The target is a bacterial protein disulfide reductase of the TlpA family.

Target sequence, possibly a single domain: MGVNDKAPDFSVVTDSGRRISRSDFGGRLLVLNFWATWCPPCLEEIPSLEELHKRLSAAGVVVLGISVDNDAEAYRRFLEQARVSFLTARDPEARIASRYGTFKFPETYLIDRHGRVREKIIGTADWTEPELFERVRRLSGET

Starting minibinder sequence: MIEIKLSEAPEEIRERFRRLVEEAKRVYGDELVGSPYDVIRDPENNFYFMFSGDEVYVLIPRR

Modelled complex:
């Protein structure tokens, strides 16, 4: 999946039972993160990703974490313990990651309001690092 | 999750790992593949290879 490509569609049931698709985020910037509880580099960025969510959700930024965990109980325990408040769902067969061509974990896609991939962040990031934070904020403001 | 050291895995899994690493390097560049912490998914077998220190682990999700 390359920059400026149309992001693949997907459908997933969130942890709250709501079915959502990529198109449900039209008009907003989607921060689509692929992770797992058994993936140490994935866990390293969760706190800063939560902070991004808290600071930019009102600005039209949606954070969605797609976990490939097979162990639903370990997954739920981690989310509770880490106090994750951004939107999450499990995809244990990695169907969504496969459609995006995601090879490495973690990977995060910045998908603009028109459904195009604007940036692919490979590996662990600090989502509170000023340059990355500002880039997410700027993308969320584009028409 | 079944975890085994790559050095102790069957040769077919070690060969699969080598091919997968070459593909990942083509996609991401050499600098973005490997230690100390990297996780690569094998899309054909739904395995994961985790680089942790000097070791590589094969992670096989349980059904």
């Amino acid at each position: 999946m390359g920059v400026n490509d149309k992001a693949p569609d997907f459908s997933v049931v969130t942890d709250s039972g709501r079915r959502i698709s990529r198109s449900d985020f039209g008009g907003r910037l989607l921060v689509l993160n692929f992770w797992a509880t058994w993936c140490p580099p994935c866990l390293e960025e969760i706190p800063s990703l939560e902070e991004l969510h808290k600071r930019l959700s009102a600005a039209g930024v949606v954070v969605l974490g797609i976990s490939v965990d097979n162990d639903a109980e370990a997954y739920r325990r981690f989310l509770e313990q880490a106090r994750v408040s951004f939107l999450t769902a499990r995809d244990p067969e990695a169907r969504i990651a496969s459609r995006y061509g995601t090879f490495k974990f973690p990977e995060t896609y910045l998908i603009d309001r028109h459904g195009r991939v604007r940036e692919k962040i490979i590996g662990t990031a600090d989502w509170t690092e000023p340059e990355l934070f500002e880039r997410v904020r700027r993308l969320s403001g584009e028409t | 999750m079944i975890e085994i050291k790559l050095s102790e895995a069957p040769e077919e899994i070690r060969e699969r790992f080598r091919r997968l690493v070459e593909e990942a390097k083509r996609v991401y560049g050499d600098e973005l593949v490997g230690s100390p912490y990297d996780v690569i998914r094998d899309p054909e077998n739904n395995f994961y290879f985790m680089f942790s220190g000097d070791e590589v682990y094969v992670l096989i999700p349980r059904r």

Every structure and binding effect described here is a computed prediction, and none has been measured.

The first step puts lysine in place of the binder's Pro61, and the variant is predicted to bind worse. In the starting design, this loop proline rests against the target's Asn70. With lysine, the model cannot place the binder reliably, so there are no new contacts to compare. Proline restricts the backbone, and a flexible, charged residue may hold the loop less well. The starting design remains the parent sequence, the best so far and the one on which the next change is made.

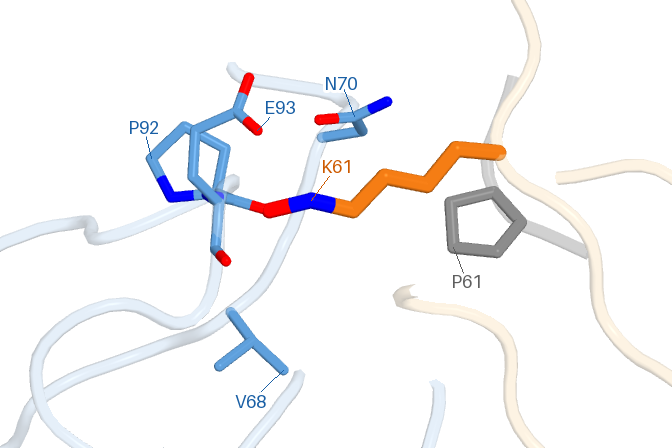
Lysine in place of Pro61 near the target's Val68, Asn70, Pro92 and Glu93, with the old side chain in gray, the new one in orange and target residues in blue. Dashes in these pictures mark polar contacts in a single prediction; the discussion ignores those that don't recur across predictions.

The second step makes four changes to the binder: tyrosine in place of Glu23, tryptophan in place of Tyr28, phenylalanine in place of Val39 and leucine in place of Pro61. The result is expected to be a weaker binder, and its position on the target is uncertain. In the parent, Glu23 only grazes the target's Phe103 and Pro61 touches Asn70, whereas Tyr28 forms hydrogen bonds to both Phe103 and Glu107. Val39, on the second strand, nestles among the target's Trp38, Cys39, Pro41 and Phe105 and pairs its backbone with that of Phe105. Larger rings at positions 28 and 39 could crowd these sites, but no single change can be blamed. All four are dropped.

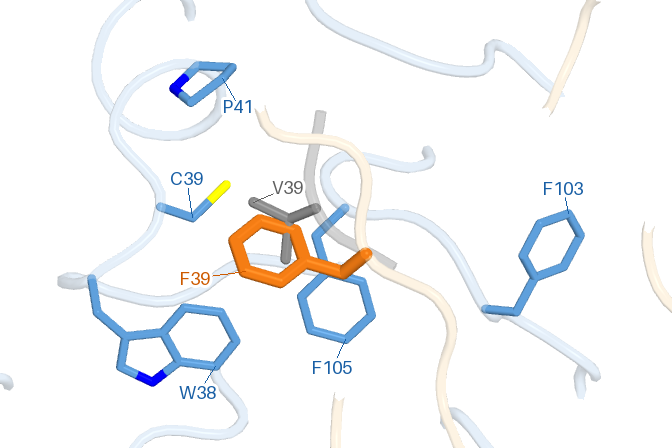
Phenylalanine in place of Val39, with the target's Trp38, Cys39, Pro41, Phe103 and Phe105.

Leucine in place of the binder's Tyr48, the third step, is predicted to be harmful. From the third strand, the tyrosine reaches a hydrophobic patch formed by the target's Trp38, Val68 and Phe105. The leucine variant has no dependable modelled arrangement. Leucine is also hydrophobic, but it is shorter and lacks a flat ring, so it probably cannot span the same patch. Tyr48 stays.

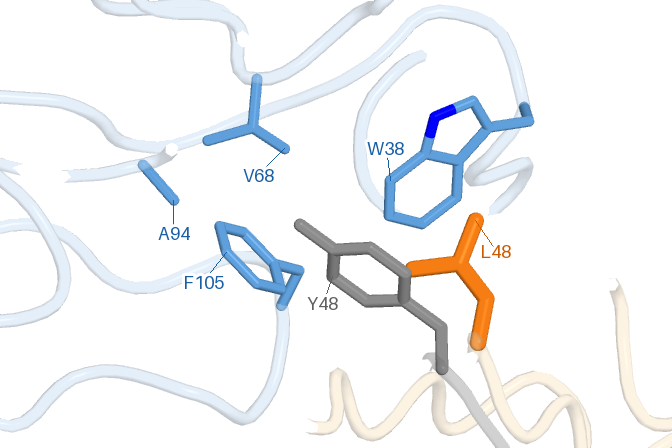
Leucine in place of Tyr48, beside the target's Trp38, Val68, Ala94 and Phe105.

In the fourth step, asparagine in place of Tyr28 makes the design less likely to bind, by the model. This tyrosine projects from the binder's first helix and lies against the target's Phe103, Lys104, Glu107 and Ile122, forming hydrogen bonds to Glu107 and the backbone of Phe103. With asparagine, the model finds no convincing complex. An amide can form hydrogen bonds too, but presumably lacks the reach and surface needed here. The parent sequence is kept.

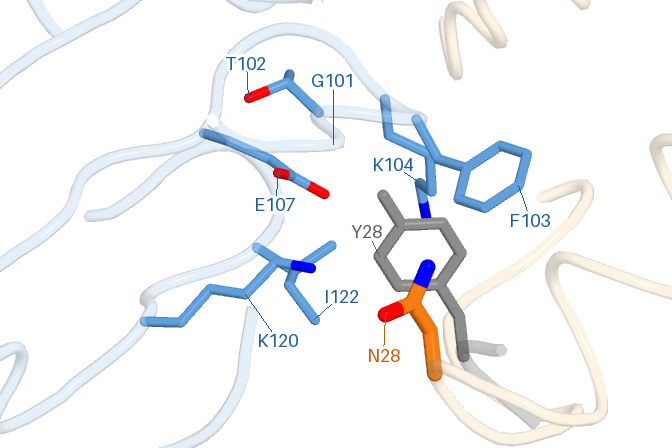
Asparagine in place of Tyr28, with the target's Gly101 to Lys104, Glu107, Lys120 and Ile122.

The fifth step puts leucine in place of the binder's Ile40, and this design is predicted to bind far better. The isoleucine, on the second strand, only brushes the target's Phe103 and Lys104, while the leucine settles against Lys104. The two side chains have the same atoms, but leucine branches one carbon farther from the backbone, which may bring its methyl groups closer to the hydrocarbon stem of the lysine. Shape can matter even when size stays the same. The Leu40 variant becomes the parent sequence.

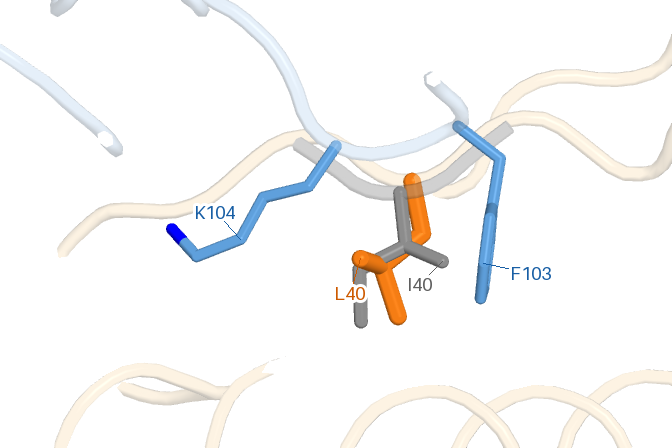
Leucine in place of Ile40, next to the target's Phe103 and Lys104.

The sixth step, serine in place of the binder's Met50, is expected to give a weaker binder. Methionine extends from the third strand to the target's Pro40, whereas serine makes no lasting contact with the target. A proline ring offers a nonpolar surface, which a long, flexible side chain can cover and a short, polar one apparently cannot. Met50 is retained.

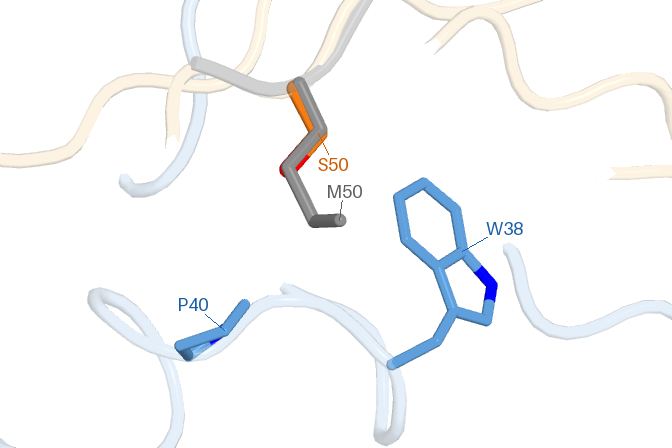
Serine in place of Met50, near the target's Trp38 and Pro40.

With phenylalanine in place of the binder's Tyr48, the seventh step is predicted to bind worse than the parent sequence. The new ring still meets the target's Trp38 and Val68, but loses the contact with Phe105. Only a hydroxyl group has been removed, and it had no evident hydrogen bond to the target. Together with the leucine result, this suggests that the full length of tyrosine is needed to bridge the patch. The change is discarded.

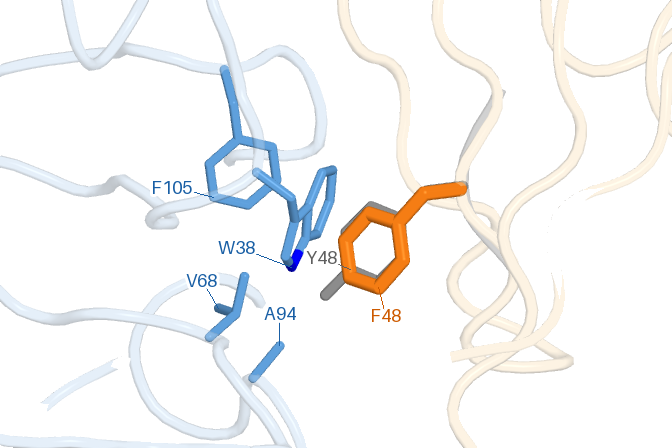
Phenylalanine in place of Tyr48, with the target's Trp38, Val68, Ala94 and Phe105.

Step eight puts tryptophan in place of the binder's Leu32, a change predicted to be very harmful. This loop leucine touches the target's Ile122, and its backbone forms a hydrogen bond with Lys104. The variant cannot be positioned with any certainty. One plausible reason is that the bulky indole does not fit without displacing the loop and its backbone bond. The parent sequence stands.

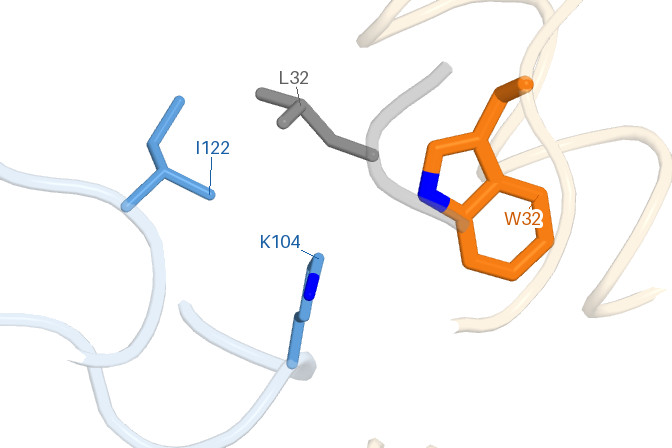
Tryptophan in place of Leu32, laid onto the parent's pose beside the target's Lys104 and Ile122.

In step nine, asparagine in place of the binder's Asp38 leaves the design far less likely to bind, by the model. The aspartate, on the second strand, lies against the target's Lys104 and forms a salt bridge with it. With asparagine, no trustworthy complex emerges. Because the two residues are nearly identical in size and shape, the likeliest cause is the loss of the negative charge that pairs with the lysine. Asp38 stays.

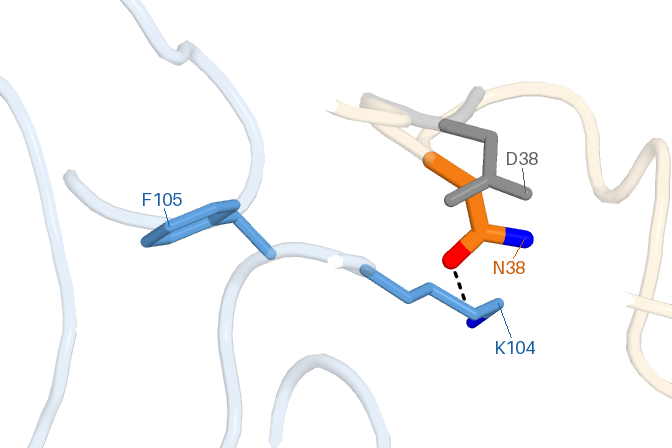
Asparagine in place of Asp38, near the target's Lys104 and Phe105.

Phenylalanine in place of the binder's Tyr28, the tenth step, is expected to make a much weaker binder. In the current parent, the tyrosine forms hydrogen bonds to the target's Glu107 and to the backbone at Phe103 and Lys104, besides touching these residues and Ile122. Phenylalanine keeps the ring but has no hydroxyl, and the modelled placement becomes unreliable. Since asparagine also fared worse, the site seems to need both the long aromatic body and its polar tip. Tyrosine is kept.

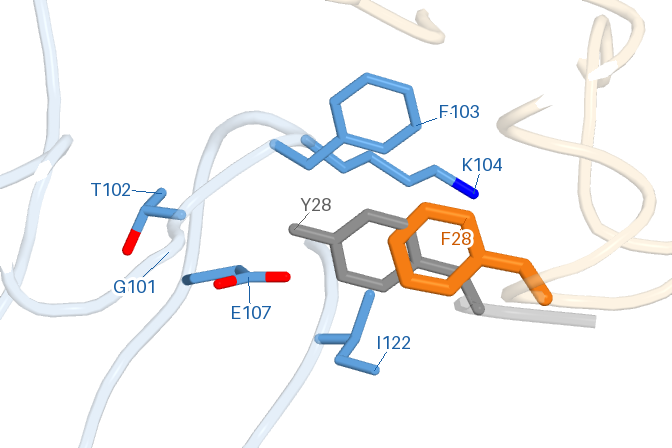
Phenylalanine in place of Tyr28, with the target's Gly101 to Lys104, Glu107 and Ile122.

Step eleven puts asparagine in place of the binder's Leu32 and is predicted to be helpful. Like leucine, asparagine touches the target's Ile122 and forms a backbone hydrogen bond with Lys104, so the contacts do not explain the gain. A compact, polar residue may simply suit this loop, which would also be consistent with the result for tryptophan. Asn32 joins Leu40 in the parent sequence.

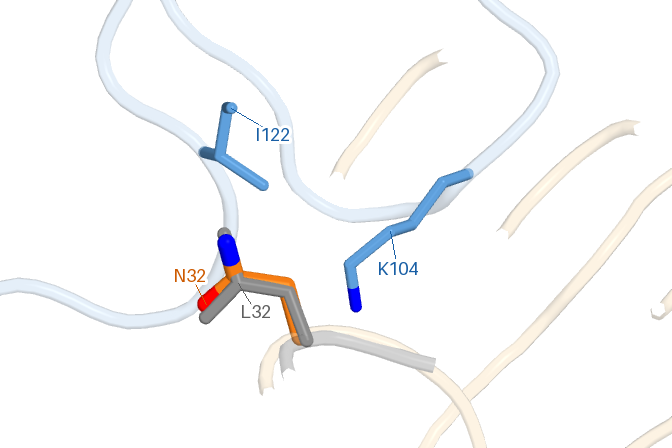
Asparagine in place of Leu32, next to the target's Lys104 and Ile122.

In the twelfth step, proline in place of the binder's Arg62 is predicted to be harmless, though it brings no clear gain. The arginine, in the loop at the end of the chain, scarcely reaches the target's Asn70, while proline sits against it. Elsewhere, the binder's Tyr37 loses a hydrogen bond to the backbone of the target's Pro40, and Val39 loses contact with the target's Pro41. The gain and losses may cancel, and the change is not carried forward.

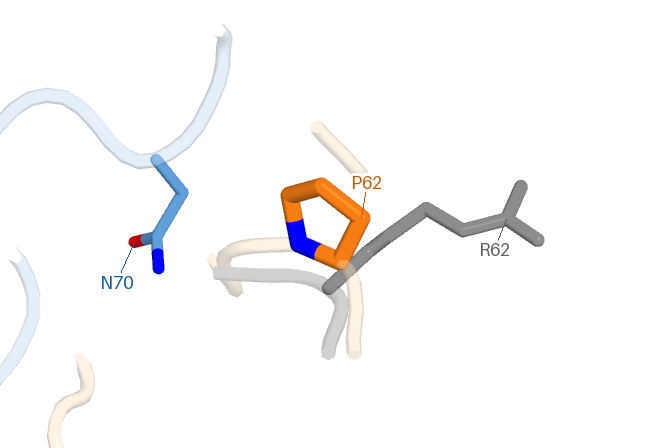
Proline in place of Arg62, beside the target's Asn70.

Step thirteen combines four binder changes: methionine in place of Tyr37, tryptophan in place of Asp38, valine in place of Leu59 and histidine in place of Pro61. This variant is predicted to bind far worse, and the model cannot settle on where it sits. In the parent, Tyr37 covers the target's Pro40 and Pro41 and forms hydrogen bonds to Glu44 and the Pro40 backbone. Leu59 touches the target's Trp38, and Pro61 touches Asn70. Removing the salt bridge from Asp38 to Lys104 is a likely contributor, given step nine, but the other changes may add to the loss. None is kept.

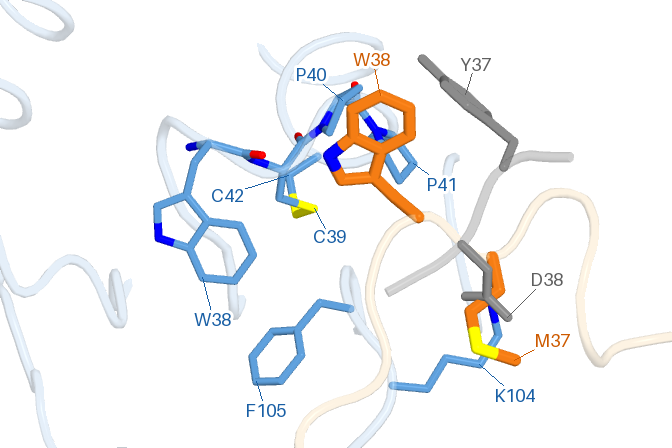
Methionine in place of Tyr37 and tryptophan in place of Asp38, laid onto the parent's pose with the target's Trp38 to Cys42, Lys104 and Phe105.

With valine in place of the binder's Glu55, the design in step fourteen is expected to bind about as well as its parent. Neither residue has a persistent contact with the target from this position on the fourth strand. Valine generally suits strands, but that brings no evident benefit here, and the parent sequence is unchanged.

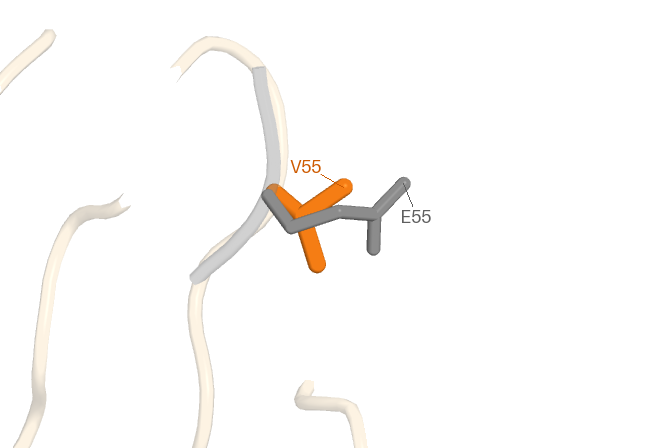
Valine in place of Glu55, with no target residue close enough to draw.

Step fifteen, alanine in place of the binder's Asp30, is predicted to be harmless. This loop position makes no regular contact with the target before or after the change. Unlike Asp38, this aspartate has no partner across the interface, which may be why its charge is dispensable. With nothing gained, the parent sequence stays as it is.

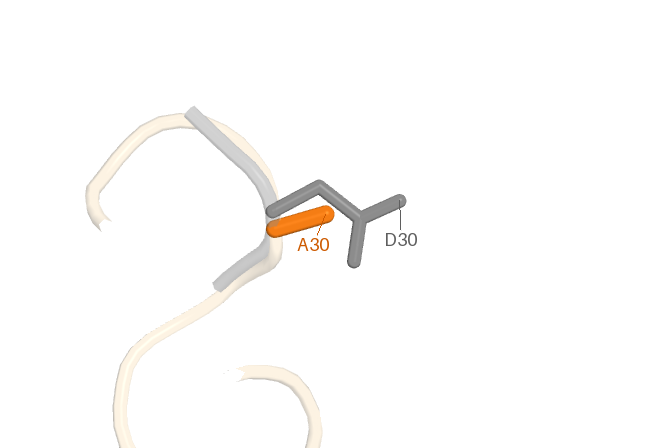
Alanine in place of Asp30, with no target residue near enough to show.

Step sixteen puts glycine in place of Ser35, isoleucine in place of Phe47, valine in place of Glu55 and proline in place of Arg62. The design is more likely to bind, by the model. Of these binder residues, only Pro62 makes steady contact with the target, again at Asn70. Meanwhile Asp38 lies less closely against the target's Lys104, though their salt bridge survives. The valine and proline were each neutral alone, so the gain may come from the loop glycine, the strand isoleucine or the combination. The contacts do not settle the question. All four changes enter the parent sequence.

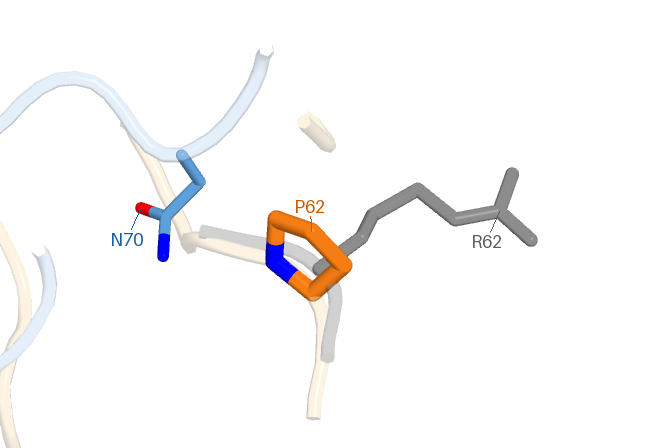
Proline in place of Arg62, shown with the target's Asn70.

Step seventeen brings glutamate in place of Asn32, aspartate in place of Tyr37, arginine in place of Ile47 and alanine in place of Pro62. The result is expected to be a much weaker binder, with no reliable placement on the target. In the parent, Asn32 meets the target's Lys104 and Ile122, Pro62 meets Asn70, and Ile47 has no steady partner. Tyr37 covers the target's Pro40 and Pro41 and forms a hydrogen bond with Glu44. Aspartate there would remove the ring and could be repelled by Glu44, but its effect cannot be separated from the others. The changes are dropped.

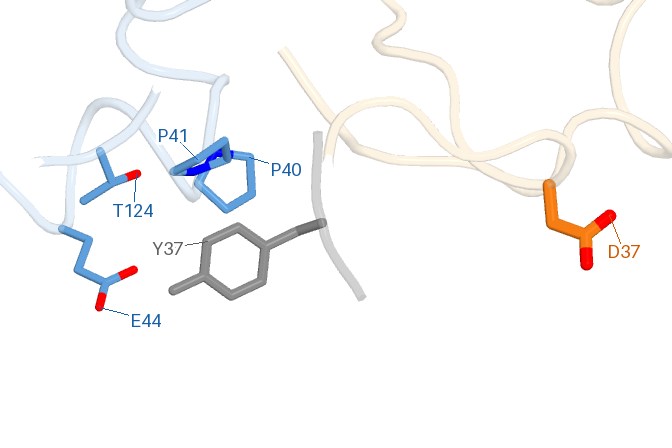
Aspartate in place of Tyr37, laid onto the parent's pose with the target's Pro40, Pro41, Glu44 and Thr124.

The best design overall is that of step sixteen, carrying Asn32, Gly35, Leu40, Ile47, Val55 and Pro62. It is predicted to bind far better than the starting design, and its interface is modelled with confidence.

Final sequence: MIEIKLSEAPEEIRERFRRLVEEAKRVYGDENVGGPYDVLRDPENNIYFMFSGDVVYVLIPPR

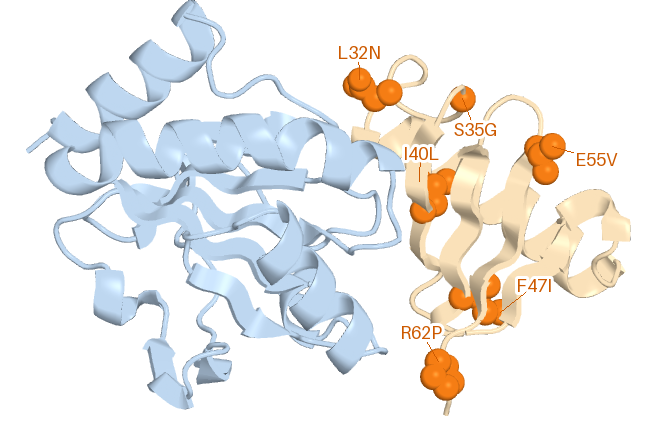
The final complex, with the target in pale blue, the binder in pale orange and side chains that differ from the start as orange spheres.

The predictions favor a binder built around the target's loop from Phe103 to Phe105. Val39 and Arg41 of the binder pair with its backbone, while the first helix surrounds Phe103, although these contacts were not tested singly. The target's Lys104 is best served by a negative charge at binder position 38, leucine at 40 and a backbone hydrogen bond from a compact residue, preferably asparagine, at 32. Position 28 calls for tyrosine, with both ring and hydroxyl, to engage this loop and Glu107.

On the neighboring hydrophobic surface, the predictions favor tyrosine at binder position 48 to span the target's Trp38, Val68 and Phe105, and a long nonpolar residue at 50 to cover Pro40. Tyr37 and Pro61 of the binder are worth keeping, though Tyr37 was only replaced alongside other changes. Positions 30 and 55 tolerate the substitutions tried. The changes to avoid are neutralizing Asp38, trimming either Tyr28 or Tyr48, putting a small polar residue at 50 and adding bulk at 32.